User: An arginine on a strand, with hydrophobic side chains nearby, marks this site on the target, an HTH hxlR-type domain-containing protein from Flavobacteriaceae. The binder is a nanobody.

Target sequence: MKELLEKKACESKLGAIDDALYAIGGKWKLKIIIALKEGNKRFNELQRALDISARMLSRELKDLELNGFVERKVYTDTPVIIEYELTDYSNSLSDILEALSSWGIKHRKKLIEERS

Starting nanobody: EVQLVESGGGLVQAGGSLRLSCAASGSTVSTSDTGWYRQAPGKQRVVVASILRKGTIRYSNSVKGRFTISRDNAKNTVYLQMNSLKPEDTAVYYCWLADEMAEFYWGQGTQVTVSS

This is the structural model for those sequences.
């Protein structure tokens, strides 16, 4: 009974992690979200901030929009302006971003100490 | 190279109709935000109609109810049906397109002249 419950919990956790990585995984998605926490940005502003290719940024923004984290805002005044904005749902990622950032800082310190 | 070619302008009496066409090449209308703006003599250009990539349609108050924007994705073409034309609709009409990278393009324009 205990071993079966532990195996079931491990398989459930693996499935949950798969779902999370499907939505926010990869090199760029969380970094785009972080850059947009500073405020709405135009495509070229994001591209320069992240040093990401236009093709890759276009693809990543499309995925973030489909998953409900980012919205392309089109203002049809004169001139027409297009900005990218975080949705309210993106706030659900705040604890994840903090944990990942904290761990990344500790990990980099470990690597630097091993080289010295 | 992205090119937009407007056609269908001309001289028409007040109360008449015209249909403008904007044939796009080098970019895909169905995945872009598109629209029309106009520039009357001595005036700044203003956006009159938009059809966004998700299908949202917007009109300026001055043309609402008289103009209809549409697109034919198979022909990669945007249309502006202009009914009940008034002398104040006299302007050069330009098609615009913003692609998936939020890069903007516009054509050379087509003259619409409405006589009283």
């Amino acid at each position: 009974m205990k071993e079966l419950l532990e195996k079931k919990a491990c398989e459930s956790k693996l499935g949950a992690i798969d779902d999370a990585l499907y939505a926010i995984g990869g090199k760029w998605k969380l970094k785009i979200i972080i850059a947009l926490k500073e405020g709405n940005k135009r495509f070229n502003e994001l591209q320069r901030a992240l040093d990401i290719s236009a093709r890759m940024l276009s693809r990543e923004l499309k995925d973030l929009e489909l998953n409900g984290f980012v919205e392309r805002k089109v203002y049809t005044d004169t001139p027409v302006i297009i900005e990218y904005e975080l949705t309210d749902y993106s706030n659900s990622l705040s604890d994840i971003l903090e944990a990942l950032s904290s761990w990344g800082i500790k990990h980099r310190k470990k690597l630097i100490e091993e080289r010295s | 190279e992205v090119q937009l070619v407007e056609s269908g302008g001309g001289l028409v009496q007040a109360g008449g109709s015209l249909r403008l066409s904007c044939a796009a090449s080098g970019s895909t209308v169905s995945t872009s935000d598109t629209g029309w703006y106009r520039q009357a003599p001595g005036k700044q250009r203003v956006v009159v109609a938009s059809i966004l990539r998700k299908g949202t349609i917007r009109y300026s108050n001055s043309v609402k109810g008289r103009f209809t924007i549409s697109r034919d994705n198979a022909k990669n073409t945007v249309y502006l049906q202009m009914n009940s034309l008034k002398p104040e609709d006299t302007a050069v009409y330009y098609c615009w397109l913003a692609d998936e990278m939020a890069e903007f393009y516009w054509g050379q324009g087509t003259q619409v002249t409405v006589s009283s």

How do they meet?

Model: All structures and binding effects here are computed from a model of the interface, not measured. Numbering is sequential along each chain, with no antibody scheme.

That arginine, target R72, forms a salt bridge with D33 in the binder's CDR1. CDR2 reaches target E65 and V74, while CDR3 lies against target F43, A54, R55, V80 and I82. The framework meets the target loop at T76 and T78. This design is the current lead until a mutant beats it, and each mutant is made from the lead of the moment.

User: What happens with R53P and M101S together?

Model: This mutant scores far below the current lead. Binder R53 pairs with target E65 and leans on R72, while binder M101 covers target F43, A54 and R55. Proline removes a charge and serine most of a hydrophobic side chain, so either could be responsible. The mutant cannot be placed reliably on the target.

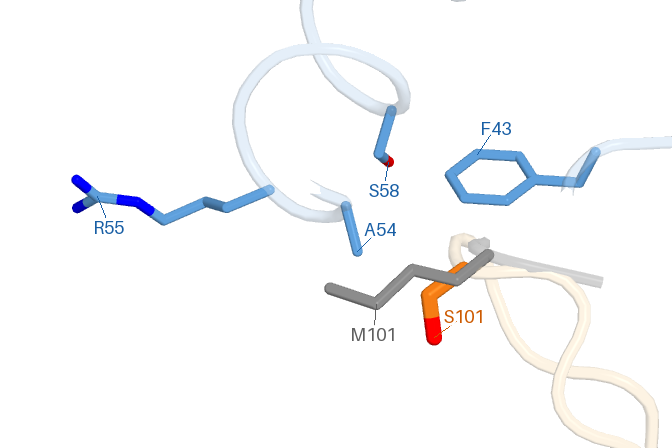
M101S, overlaid on the earlier pose near target F43, A54, R55 and S58, with the old side chain gray, the new one orange and target residues blue. Each close-up shows one of several predicted models, with close polar atoms joined by dashes; some don't hold up in repeat predictions, and the text doesn't count them.

User: And D33F?

Model: It is predicted to weaken binding greatly. Phenylalanine cannot replace the aspartate's salt bridge to target R72, and no dependable binding arrangement emerges. Lost charge or added bulk could explain that.

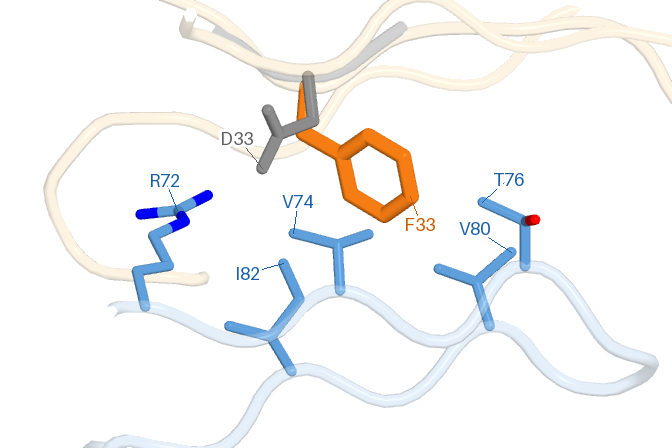
D33F, laid onto the earlier pose beside target R72, V74 and I82.

User: What about D33G?

Model: It also comes out far behind in the prediction, with its placement uncertain. Glycine adds no bulk, so losing the salt bridge to target R72 looks like the shared cause.

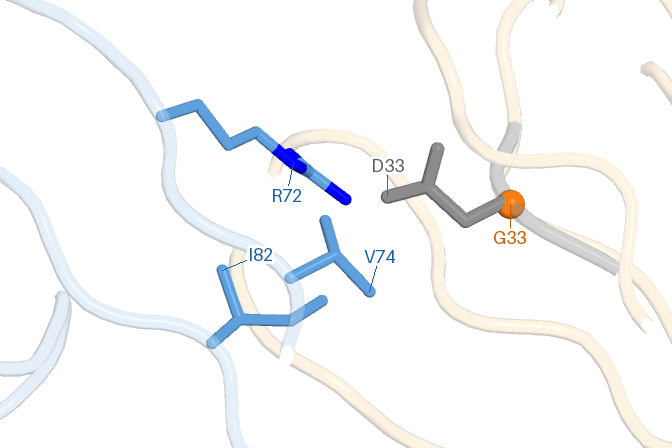
D33G, superimposed on the earlier pose with target R72, V74 and I82.

User: How does F104L in CDR3 fare?

Model: It is expected to enhance affinity, and becomes the current lead. Phenylalanine touches target V80 and I82, whereas leucine keeps only V80. Elsewhere, binder Y37 gains packing and a hydrogen bond at target T76, and binder D33 reaches target V74, though binder V47 loses its backbone bond to target T78. The smaller side chain may let its neighbours settle differently.

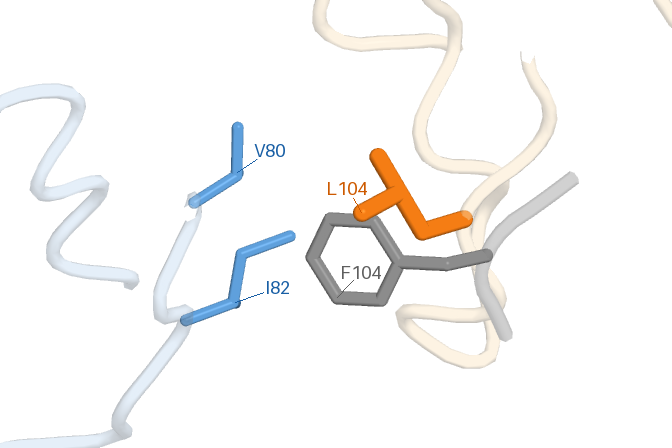
F104L beside target V80 and I82.

User: What does D99E do?

Model: The mutant is expected to be a much weaker binder. D99 in CDR3 uses its backbone to hydrogen-bond with target R72, and the glutamate version has no trustworthy placement. That contact doesn't explain why a longer side chain of the same charge matters; perhaps aspartate supports the loop's shape.

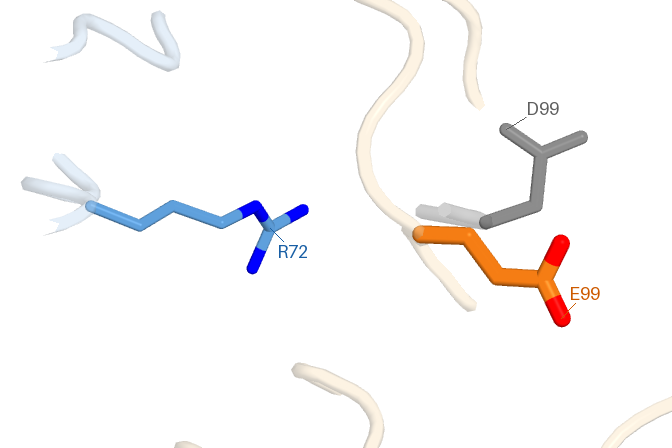
D99E beside target R72.

User: Suppose L52E is combined with L104F?

Model: That pair scores far below the current lead. Glutamate in CDR2 still touches target V74, as leucine does, and phenylalanine regains target I82. Binder K54 gains a salt bridge to target E71, but binder Y37 and R58 lose their hydrogen bonds to the target backbone. Undoing F104L probably costs something, and a charge against valine may add to it.

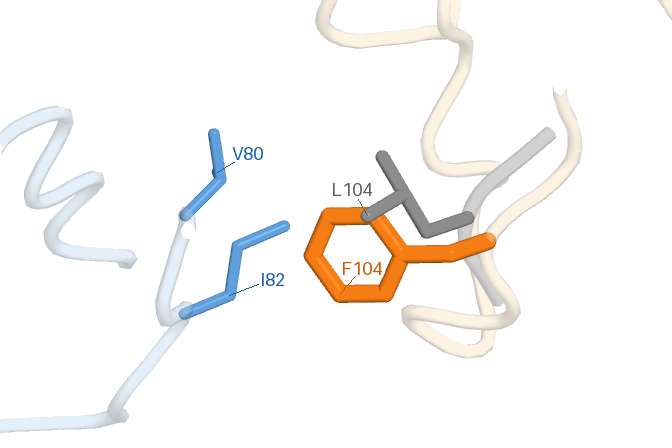
L104F with target V80 and I82.

User: And W96I?

Model: It is expected to reduce affinity. This CDR3 tryptophan spans target T76 and V80, while isoleucine reaches only V80, and binder M101 also slips off target R55. The broad ring seems to cover the target loop better.

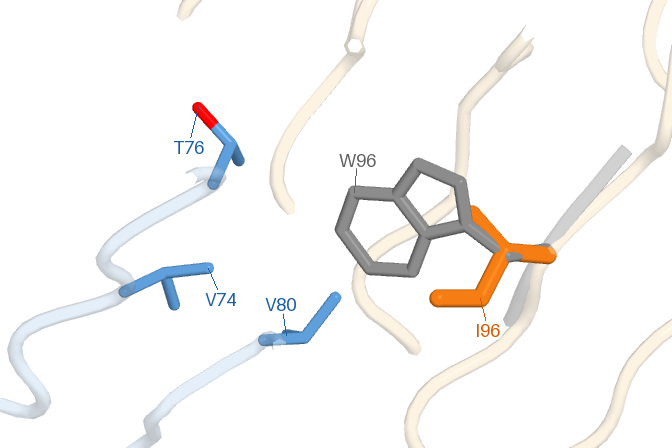
W96I near target V74, T76 and V80.

User: What comes of D33M with E100Q?

Model: Together they are predicted to weaken binding sharply. In the current lead, binder D33 pairs with target R72, and binder E100 with target K62. Both acids become neutral and no reliable complex results, so their separate contributions are unclear.

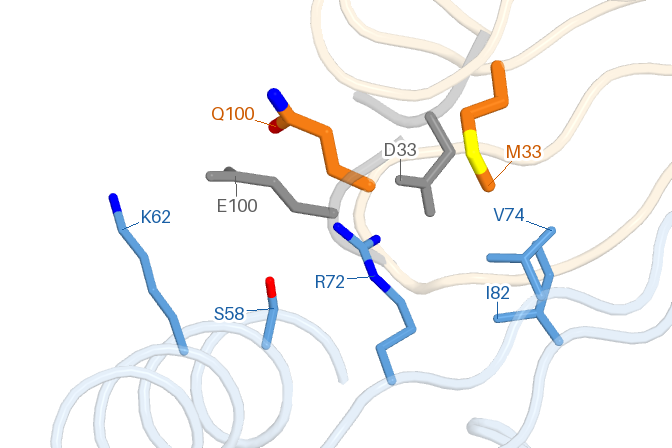
E100Q and D33M among target S58, K62, R72 and V74.

User: How about E100R alone?

Model: It comes out behind in the prediction. Glutamate has a backbone hydrogen bond to target S58 besides its salt bridge with K62. Arginine only grazes target F43, S58, R72 and Y84, and binder M101 loses target R55. A positive side chain probably suits this basic patch poorly.

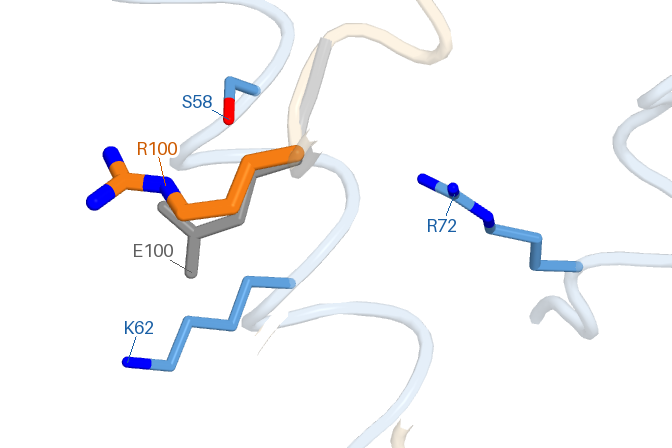
E100R near target S58, K62 and R72.

User: What is the effect of A98Y?

Model: Affinity is expected to drop greatly. The backbone of this CDR3 alanine hydrogen-bonds to target R72, and with tyrosine the nanobody finds no convincing position. There may be too little room for a ring.

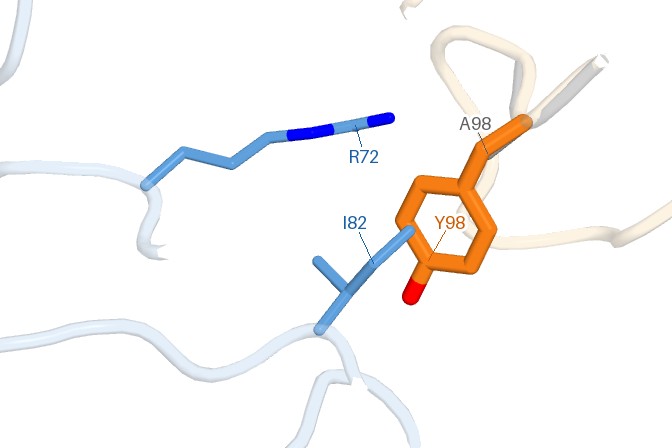
A98Y, overlaid on the earlier pose near target R72 and I82.

User: And R53Y with K54Y in CDR2?

Model: This mutant scores far below the current lead. Both original residues form salt bridges with target E65. Afterwards, binder Y53 hydrogen-bonds to it, Y54 hardly reaches it, and binder M101 loses target R55. Removing both positive charges opposite that glutamate is the likely cost.

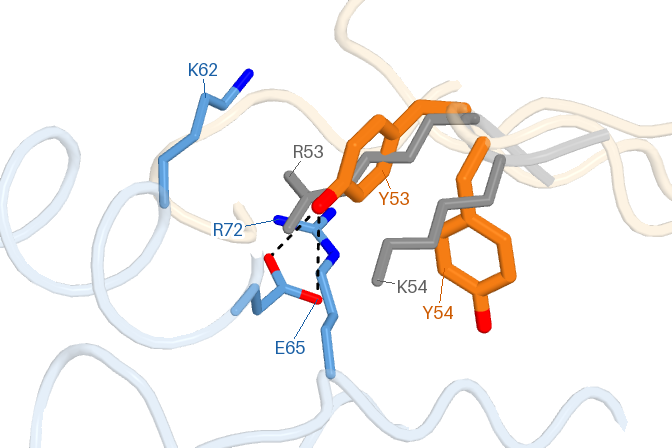
R53Y and K54Y with target K62, E65 and R72.

User: Where does D33Q land?

Model: Far behind in the prediction. Aspartate contacts target R72 and V74, while glutamine yields no credible placement. An amide can hydrogen-bond but has no charge, which suggests that polarity alone is insufficient here.

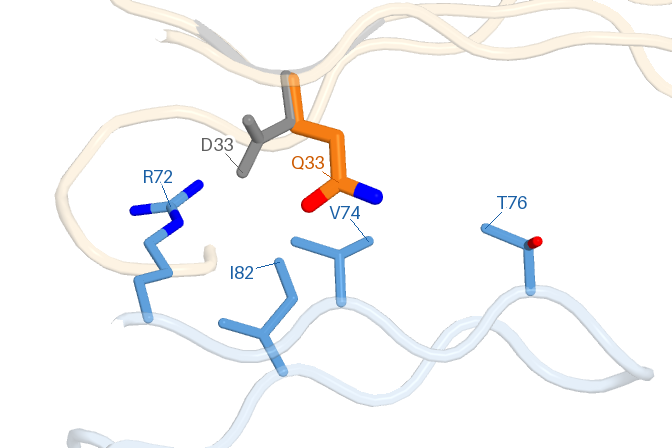
D33Q, laid onto the earlier pose near target R72, V74, T76 and I82.

User: What about A102S in CDR3?

Model: It is predicted to weaken binding substantially. Serine keeps alanine's contact with target I82 and adds hydrogen bonds to target R72 and Y84. However, binder A98 loses its bond to target R72, and binder E100 its salt bridge to target K62. The new bonds may not repay those losses.

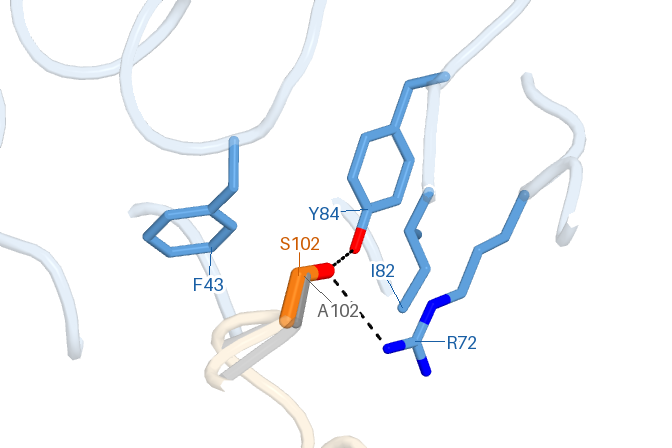
A102S among target F43, R72, I82 and Y84.

User: And A102V?

Model: A much weaker binder is expected. Alanine rests against target I82, but the valine mutant cannot be positioned with confidence. Branching so near the backbone may crowd this spot.

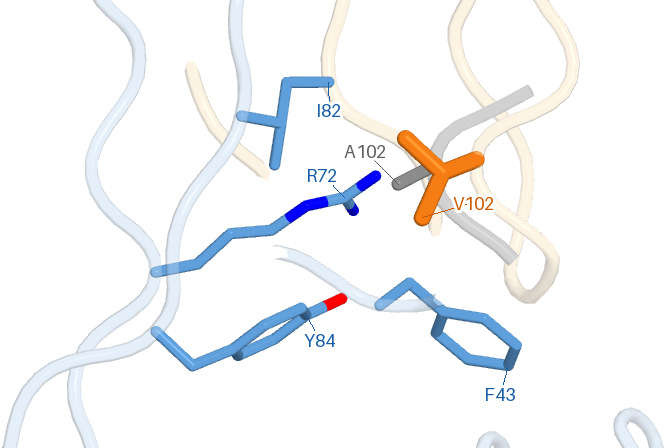
A102V beside target F43, R72, I82 and Y84.

User: What about A102D?

Model: It is predicted to strengthen binding, and joins F104L in the current lead. Aspartate keeps target I82, adds contact with F43 and Y84, hydrogen-bonds to Y84 and forms a salt bridge with R72. Framework contacts shift, and binder R53 loses its bridge to target E65. Since serine also bonds to those two target side chains, the negative charge probably makes the difference.

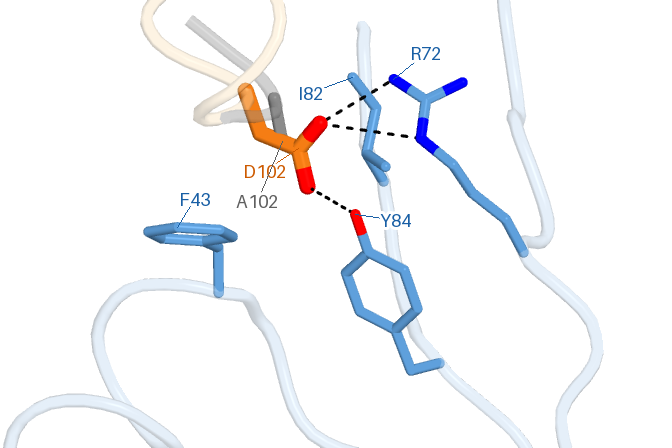
A102D with target F43, R72, I82 and Y84.

User: How do L52Y and E103W do together?

Model: They score below the current lead. Tyrosine preserves leucine's contact with target V74. Binder E103 only brushes target N44, and tryptophan there finds no lasting partner. Binder W106 gains target V80, but framework Y37 and V47 lose contacts with the target loop. Neither mutation can be blamed alone.

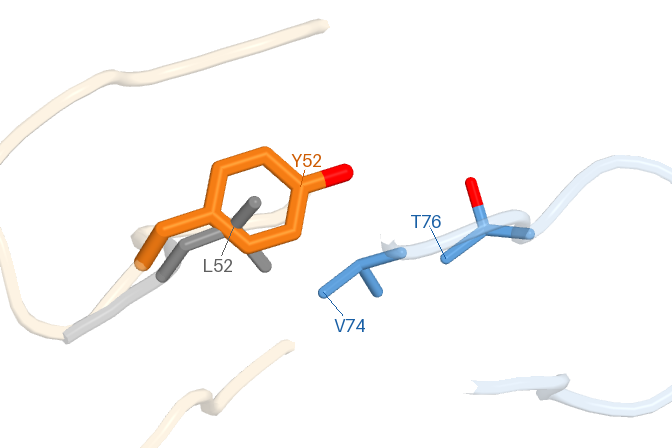
L52Y near target V74 and T76.

User: And L52N by itself?

Model: It is expected to reduce affinity. Asparagine gives up leucine's hold on target V74 without a stable replacement. Binder Y37, V47 and S50 lose contacts with the target loop, although binder W106 gains target V80. A short polar side chain seems a poor match for the valine.

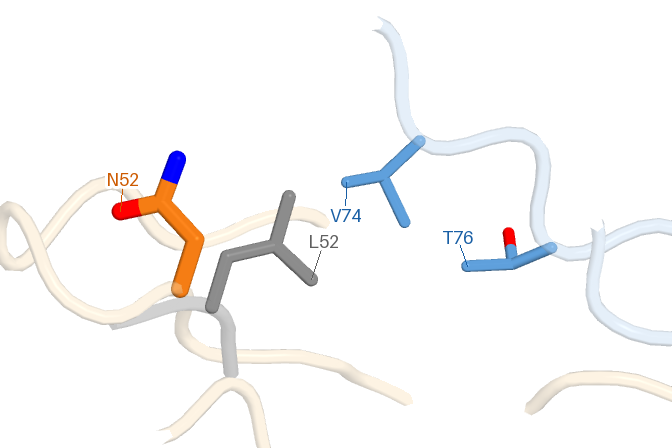
L52N beside target V74 and T76.

User: What happens with M101F and L104Q?

Model: The pair comes out ahead in the prediction and is carried into the current lead. Phenylalanine keeps methionine's contacts with target F43, A54 and R55 and extends to S58. Glutamine still lies against target V80 and now hydrogen-bonds to its backbone, while binder Y37 loses its own bond there. Binder Y37 regains packing at target T76, and binder W106 meets target V80. Fuller coverage of the helices and the new bond could each help, but their shares cannot be separated.

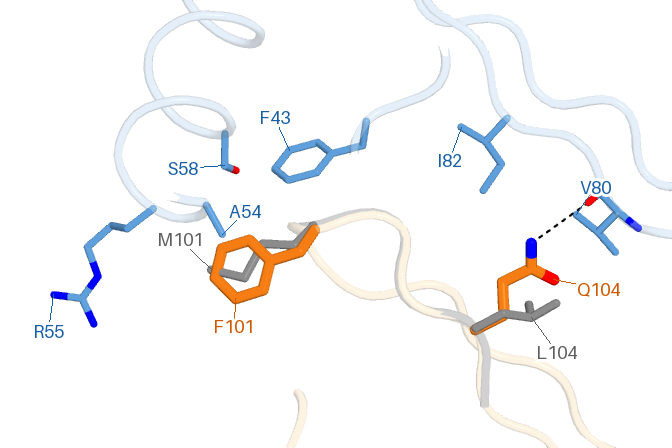
M101F and L104Q with target F43, A54, R55, S58, V80 and I82.

User: Which design is best overall?

Model: The one carrying M101F, A102D and F104Q, the latter reached by way of leucine. It scores far above the starting nanobody, and its interface is predicted with confidence.

Its sequence: EVQLVESGGGLVQAGGSLRLSCAASGSTVSTSDTGWYRQAPGKQRVVVASILRKGTIRYSNSVKGRFTISRDNAKNTVYLQMNSLKPEDTAVYYCWLADEFDEQYWGQGTQVTVSS

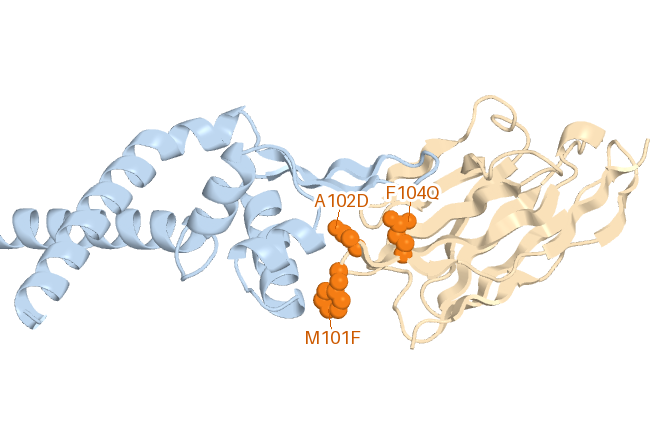
The whole final complex, with the target pale blue, the binder pale orange and side chains that differ from the start as orange spheres.

User: So what does this target want from a binder?

Model: The predictions favor negative charge around target R72, supplied by binder D33 and D102. Nearby, they favor hydrophobic cover: binder L52 on target V74, W96 on target V80, and a large nonpolar side chain at binder position 101 against target F43 and the adjacent helix. At binder position 104, leucine is preferred to phenylalanine, and glutamine does well alongside F101. They also favor keeping binder E100, positive charge in CDR2 facing target E65, and the framework contacts along the target loop.

They disfavor neutral replacements for binder D33, serine or valine at 102, a short polar residue at 52 and arginine at 100. Binder A98 and D99 appear best left alone, since even the extra methylene of D99E carries a large predicted cost.